# Fitting a nanobody to a mixed acidic and nonpolar surface

A site that mixes acidic side chains with nonpolar patches poses a chemical problem: a binder must cover the greasy parts while leaving each carboxylate either water or a partner. Here that surface lies across helices and strands of a polymerase beta nucleotidyltransferase domain-containing protein from Streptomyces. Every verdict on binding comes from scoring the interface of a predicted structure, with nothing measured.

Target sequence: MPYVEQILDQVLTCCSVNLTEVQLHVFGSAIKPDNRQPKDVDILLVYREGNLSLAHDICDRIRSLVTYPPIDILALSLEEERETNFIEGVNAKRFWPSEDAAN

Starting nanobody: QLQLVESGGGLVQAGGSMRLSCAASRNIRLDVMGWHRQAPGKQRELVAKIVLGVTAYADSVKGRFTISRDNTKNTVYLQMNSLKVEDTAVYYCAARATNEFRDYWGQGTQVTVSS

Predicted complex (target, then binder):
Amino acid sequence: MPYVEQILDQVLTCCSVNLTEVQLHVFGSAIKPDNRQPKDVDILLVYREGNLSLAHDICDRIRSLVTYPPIDILALSLEEERETNFIEGVNAKRFWPSEDAAN
Amino acid sequence: QLQLVESGGGLVQAGGSMRLSCAASRNIRLDVMGWHRQAPGKQRELVAKIVLGVTAYADSVKGRFTISRDNTKNTVYLQMNSLKVEDTAVYYCAARATNEFRDYWGQGTQVTVSS
Repeated sequence: MPYVEQILDQVLTCCSVNLTEVQLHVFGSAIKPDNRQPKDVDILLVYREGNLSLAHDICDRIRSLVTYPPIDILALSLEEERETNFIEGVNAKRFWPSEDAAN
Repeated sequence: QLQLVESGGGLVQAGGSMRLSCAASRNIRLDVMGWHRQAPGKQRELVAKIVLGVTAYADSVKGRFTISRDNTKNTVYLQMNSLKVEDTAVYYCAARATNEFRDYWGQGTQVTVSS
């Protein structure tokens, strides 16, 4: 999915200095194998409760800098993710931290 | 800047059913919506949450309660079946407005289950 990967790279570039305290996942139609150019990109941002202001700034920056395709951002605290199990529920795929950084 | 208004509460006999509604003043598609309840003398507790299509329930209501939403009506529902006296509480609609990183609460609606 090179198109989606380019959009996710734009997201990471616009926020690289601030991303150490959050996780980013992609979900929805953008992760379907047959969808080469989804109409929108759904992003999940997961943050610790103490980092609410930082999470807010990251979301605003993404929305202002990545204007096409439309970006939908859902922000969940760690507690909200634990309560809903949203990542597993929608089969969201983590793109930050990267696999190498997570190891 | 988000207003939540609950309706549908009242008196119901044990074993009965009731549906609560929560009308939101704006689109809630990307918000974490939920129902909480507070029985007399107890702390407020989570009943159900919905985020997009993913739902979660407290163990005490699983299989009896269903949370749902209609984004075209900006409304969240709680269908309560097989009601027990222990379900008696004030029920609150709540939203985590993810764009604003703020919590919003309704004023609550009383549900009373009589035996």

Residues are numbered sequentially along each chain, without an antibody scheme. Each candidate is made from the best design so far, the incumbent, and compared with it.

## Polar contacts of CDR3 and CDR2

R96T, in CDR3, is inferior by the score. The binder's Arg96 hydrogen-bonds to target Tyr47, whereas threonine bonds to target Glu80. A long, positive side chain may suit this acidic neighborhood better than a short, neutral one.

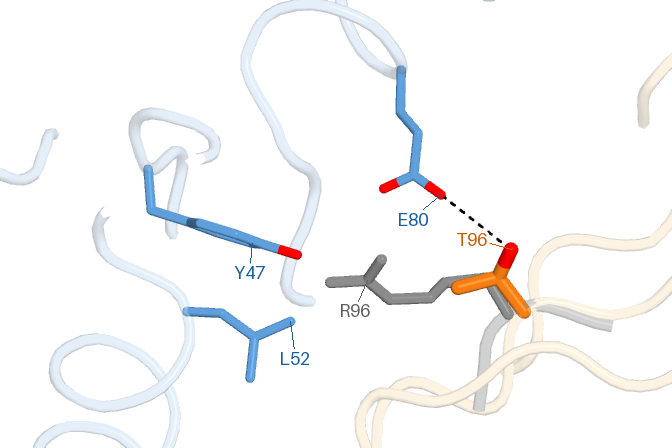
R96T beside target Tyr47, Leu52 and Glu80, with the old side chain gray, the new one orange and target residues blue. Only one of the repeated predictions is pictured each time, with dashes for its possible hydrogen bonds; only those that persist from model to model count as bonds in the text.

A56N, in CDR2, makes the nanobody less likely to bind, by the model. Alanine only grazes target Glu83 and Thr84, while asparagine rests against Glu83 and hydrogen-bonds to its backbone. Binder Arg96 gains contact with target Glu80, but binder Thr98 leaves target Ala75. The new bond may not repay the cost of stripping water from an amide.

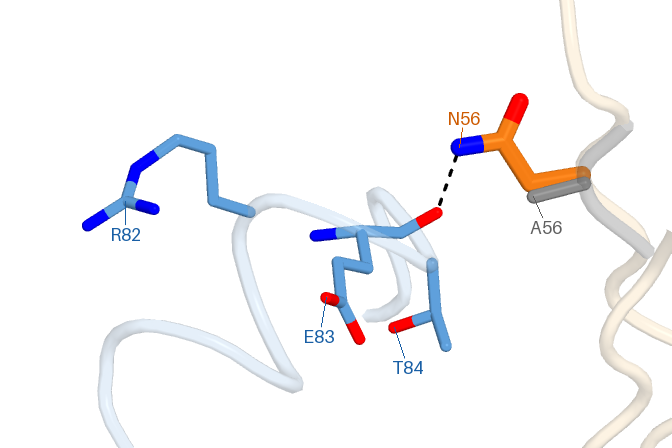
A56N with target Arg82, Glu83 and Thr84.

## CDR3 at the helix, CDR1 at the aspartates

The CDR3 pair E100D+F101W scores as inferior. Aspartate gives up glutamate's faint touch on target His56. Tryptophan keeps phenylalanine's pocket, formed by target Tyr47, Leu52, Ala55, His56, Cys59 and Ala75. Nearby, binder Thr98 loses target Ala75, and binder Asn99 loses its hydrogen bond to target Arg63. The larger ring may displace the loop, but neither substitution is tested alone.

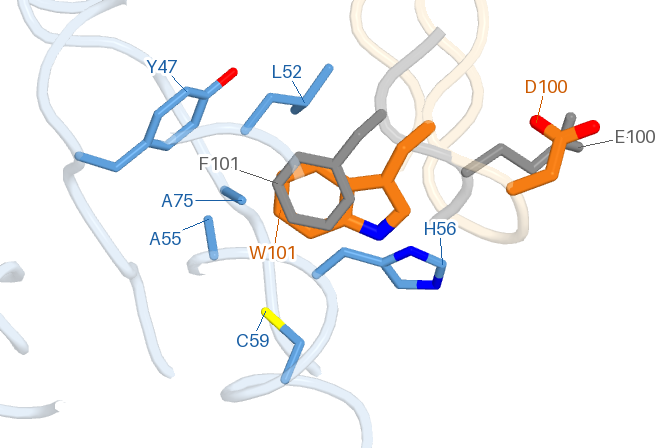
E100D+F101W among target Tyr47, Leu52, His56 and Cys59.

By the model, L30Y+F101L is less likely to bind. In CDR1, tyrosine keeps leucine's packing on target Asp72 and adds hydrogen bonds to Asp42 and Asp72, but binder Arg29 loses its salt bridge to Asp72. In the pocket, leucine no longer reaches target Tyr47, Cys59 or Ala75. Either loss could outweigh the new bonds.

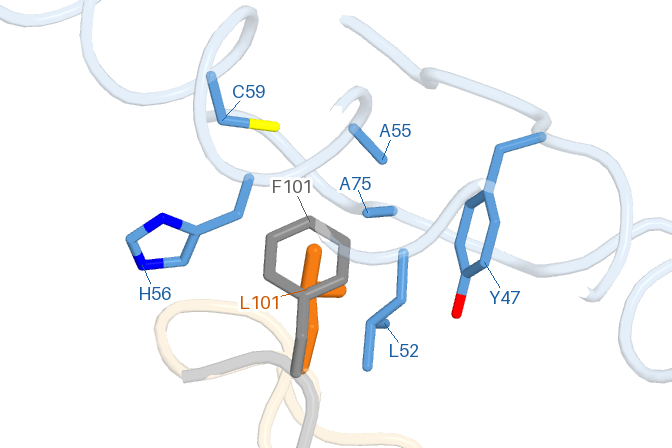
F101L with target Tyr47, Leu52, Ala55, His56, Cys59 and Ala75.

R96P is far inferior by the score. Arginine bonds to target Tyr47, but with proline the nanobody cannot be placed reliably, so there are no new contacts to read. Proline removes the charge and restricts the backbone, which may distort CDR3.

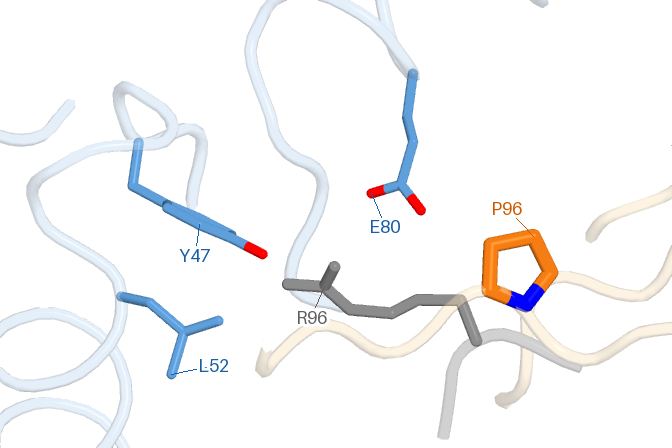
R96P laid onto the incumbent's pose, near target Tyr47, Leu52 and Glu80.

With R29K+F101T, the model finds binding far less likely and yields no trustworthy arrangement of the chains. Lysine keeps the charge that pairs with target Asp72, while threonine removes the ring from the pocket. The latter is the harsher chemical change, though their effects cannot be separated.

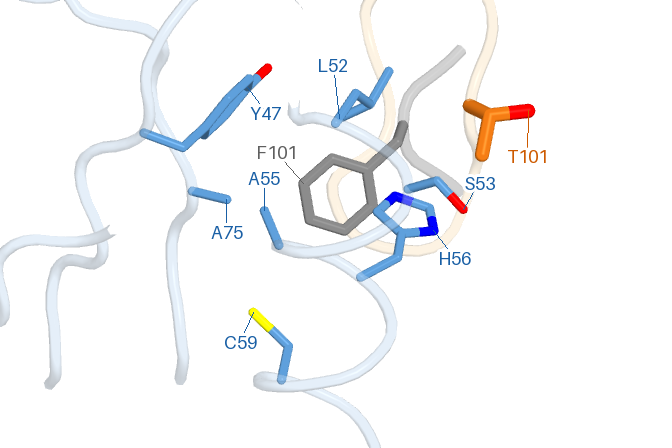
F101T with target Tyr47, Leu52, His56 and Cys59.

F101Y alone is far inferior by the score. Tyrosine touches only target Leu52 and Ser53, abandoning most of phenylalanine's partners. The only added group is a hydroxyl, which suggests that the pocket lacks either room or a polar partner for it.

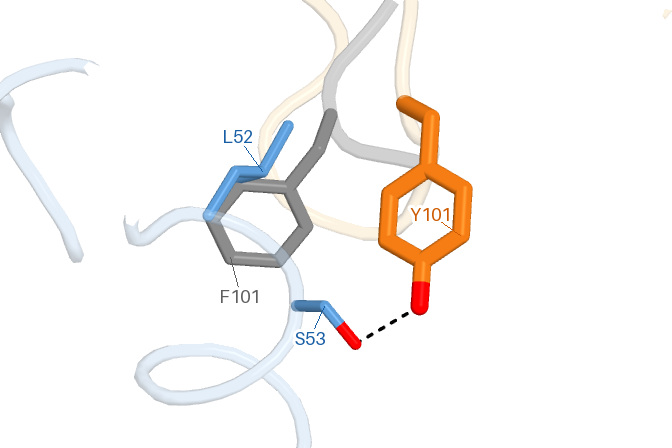
F101Y near target Leu52 and Ser53, with the old binder laid onto the new pose.

## Around target Phe86 and the Leu74 strand

V51T, in CDR2, lowers the modelled likelihood of binding. Valine lies against target Leu74, Thr84 and Phe86. Threonine loses Thr84, as does binder Lys49. Since the shapes are similar, the likely cost is a hydroxyl in a largely nonpolar patch.

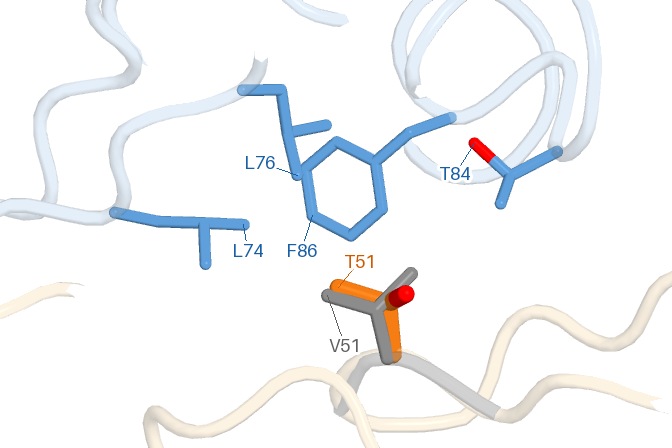
V51T among target Leu74, Leu76, Thr84 and Phe86.

V54A, also in CDR2, is about level by the score. Alanine keeps target Phe86 and trades Gly89 for Thr84. Elsewhere, binder Arg29 adds a salt bridge to target Asp42, and binder Arg96 moves its hydrogen bond from target Tyr47 to the Ala75 backbone. These shifts may cancel, and the substitution is not kept.

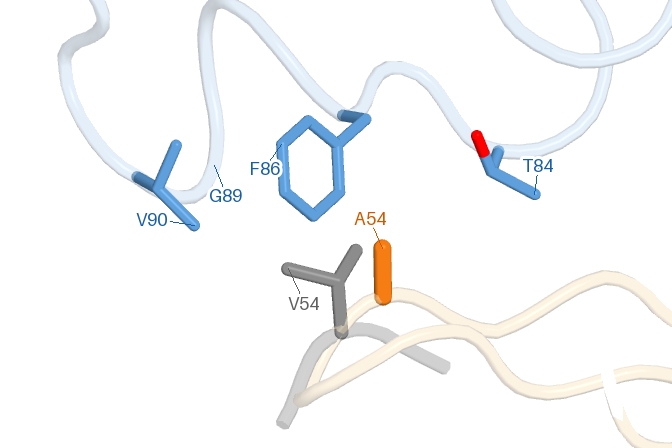
V54A with target Thr84, Phe86, Gly89 and Val90.

The CDR3 candidate T98W+F101Y is far less likely to bind, by the model. No dependable pose emerges. A bulky ring replaces the threonine beside target Ala75, but tyrosine is already damaging alone, so tryptophan's share is unknown. The starting design remains the incumbent.

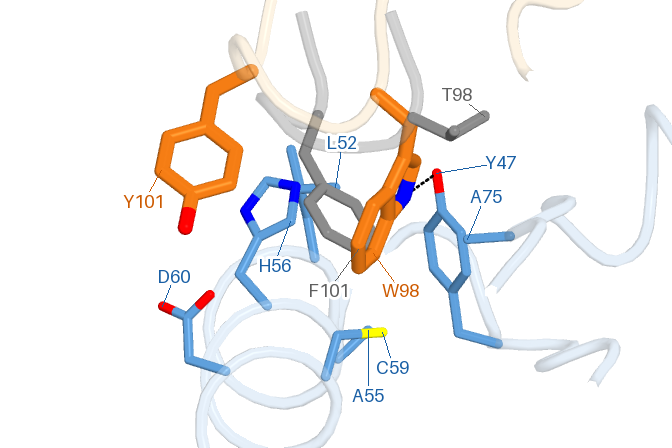
T98W+F101Y near target Tyr47, His56, Asp60 and Ala75.

L52V, in CDR2, is superior by the score and becomes the incumbent. The shorter side chain keeps target Phe86 and releases Phe27. Binder Arg29 gains a salt bridge to target Asp42 and binder Val54 reaches target Thr84, while binder Arg96 loses its bond to target Tyr47. Valine may let the loops settle differently, but its own contacts do not explain the gain.

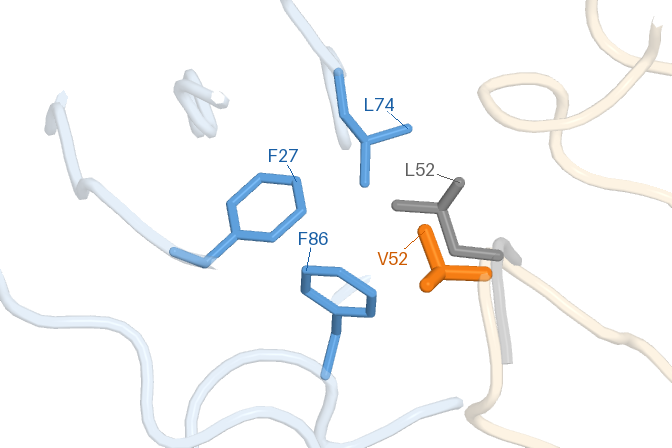
Binder L52V beside target Phe27, Leu74 and Phe86.

Adding T98S makes binding more likely, by the model, and it is carried forward. In the incumbent, threonine leans on target Leu74 and Ala75. Serine retains Leu74 and hydrogen-bonds to the Ala75 backbone. Shedding the methyl group plausibly frees the hydroxyl to face the strand.

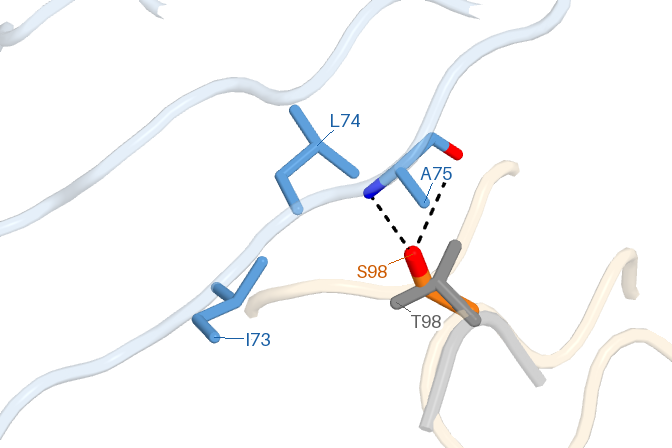
T98S against target Ile73, Leu74 and Ala75.

## From target Leu76 to Val90

V32L+N99S is superior by the score, so both substitutions join the incumbent. In CDR1, valine scarcely reaches target Leu76, whereas leucine nestles against Leu76 and Glu80. In CDR3, serine gives up asparagine's hydrogen bond to target Arg63 and only brushes that residue and target His56. Leucine's added reach is a plausible explanation, but no candidate isolates it.

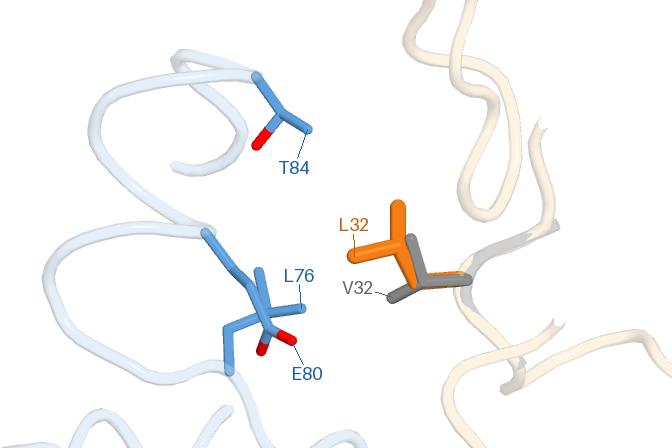
V32L with target Leu76, Glu80 and Thr84.

V54I leaves the modelled likelihood of binding about unchanged. Isoleucine keeps valine's contacts with target Thr84, Phe86 and Gly89 and adds Val90. Together with the alanine result, this suggests a position tolerant of side-chain size. Valine stays.

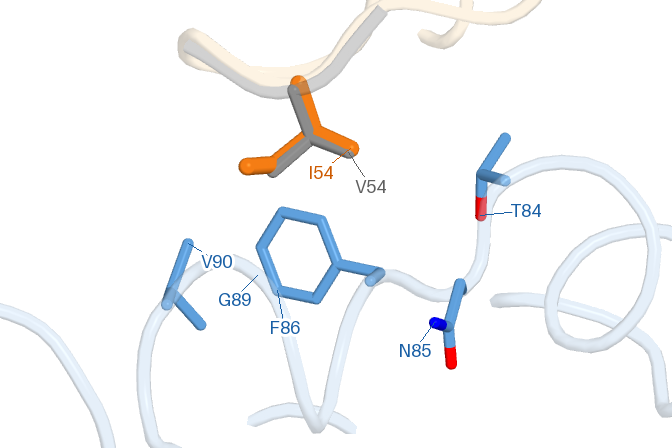
V54I beside target Thr84, Phe86, Gly89 and Val90.

By the score, A56V roughly ties with the incumbent and is not adopted. Valine turns alanine's glancing approach into packing on target Thr84. Like asparagine earlier, it adds contact without benefit, so this position seems to have little to offer.

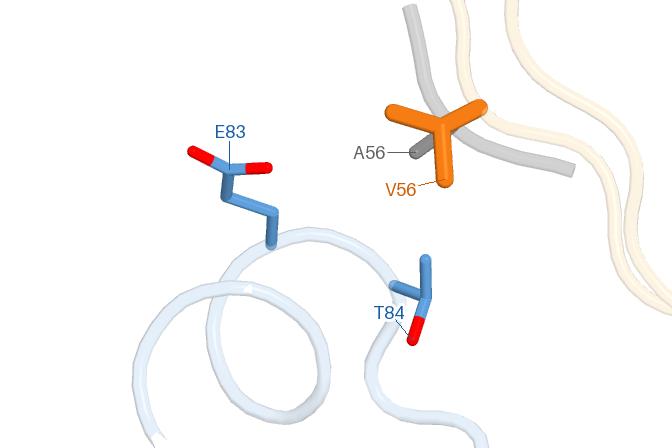
A56V next to target Glu83 and Thr84.

L32I+S98T is far less likely to bind, by the model. Isoleucine keeps leucine's partners, target Leu76 and Glu80, but binder Arg96 stops packing against Glu80. Threonine still meets target Leu74 and Ala75 but lacks serine's backbone hydrogen bond. That agrees with the earlier preference for serine, although isoleucine's branching may also contribute.

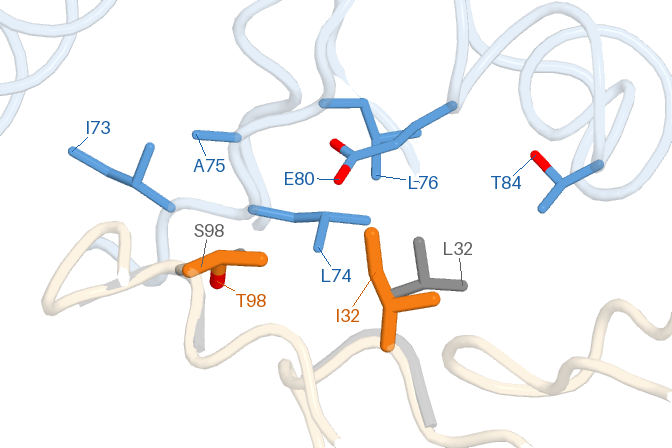
L32I+S98T with target Leu74, Ala75, Leu76 and Glu80.

## The whole interface

The best design carries V32L+L52V+T98S+N99S. It is far superior to the start by the score, and its interface is predicted with confidence.

Final sequence: QLQLVESGGGLVQAGGSMRLSCAASRNIRLDLMGWHRQAPGKQRELVAKIVVGVTAYADSVKGRFTISRDNTKNTVYLQMNSLKVEDTAVYYCAARASSEFRDYWGQGTQVTVSS

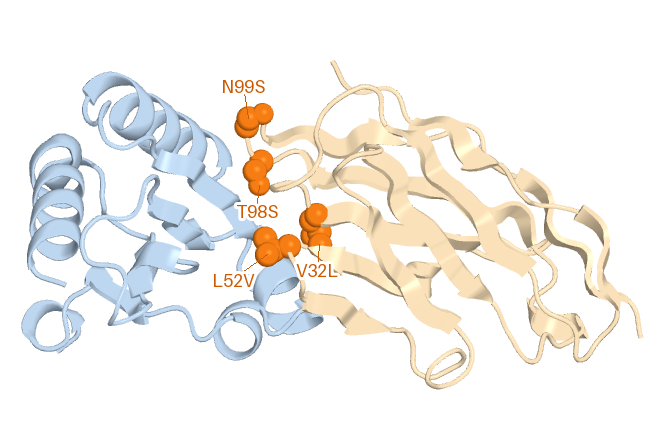
The final complex, with the target pale blue, the binder pale orange and the side chains of V32L+L52V+T98S+N99S as orange spheres.

The predictions favor phenylalanine at binder position 101, in the pocket between target Tyr47, Ala75 and the helix bearing His56. Every candidate that replaces it fares worse, though only tyrosine is tested alone. They also favor serine at binder position 98, where a small hydroxyl-bearing side chain can bond to the target's strand backbone.

Positive side chains answer the acids in the final model: binder Arg29 pairs with target Asp42 and Asp72, binder Lys49 with target Glu83, and binder Arg96 with target Glu80, while again bonding to Tyr47. Aliphatic side chains cover the nonpolar patches, with binder Val51 and Val52 on target Phe86 and binder Leu32 on target Leu76. Binder positions 54 and 56 tolerate modest nonpolar changes, and the hydrogen bond from position 99 appears dispensable.

On the binder, the predictions argue against a hydroxyl at 51 or 101, asparagine at 56, threonine or proline at 96, and isoleucine at 32 combined with threonine at 98.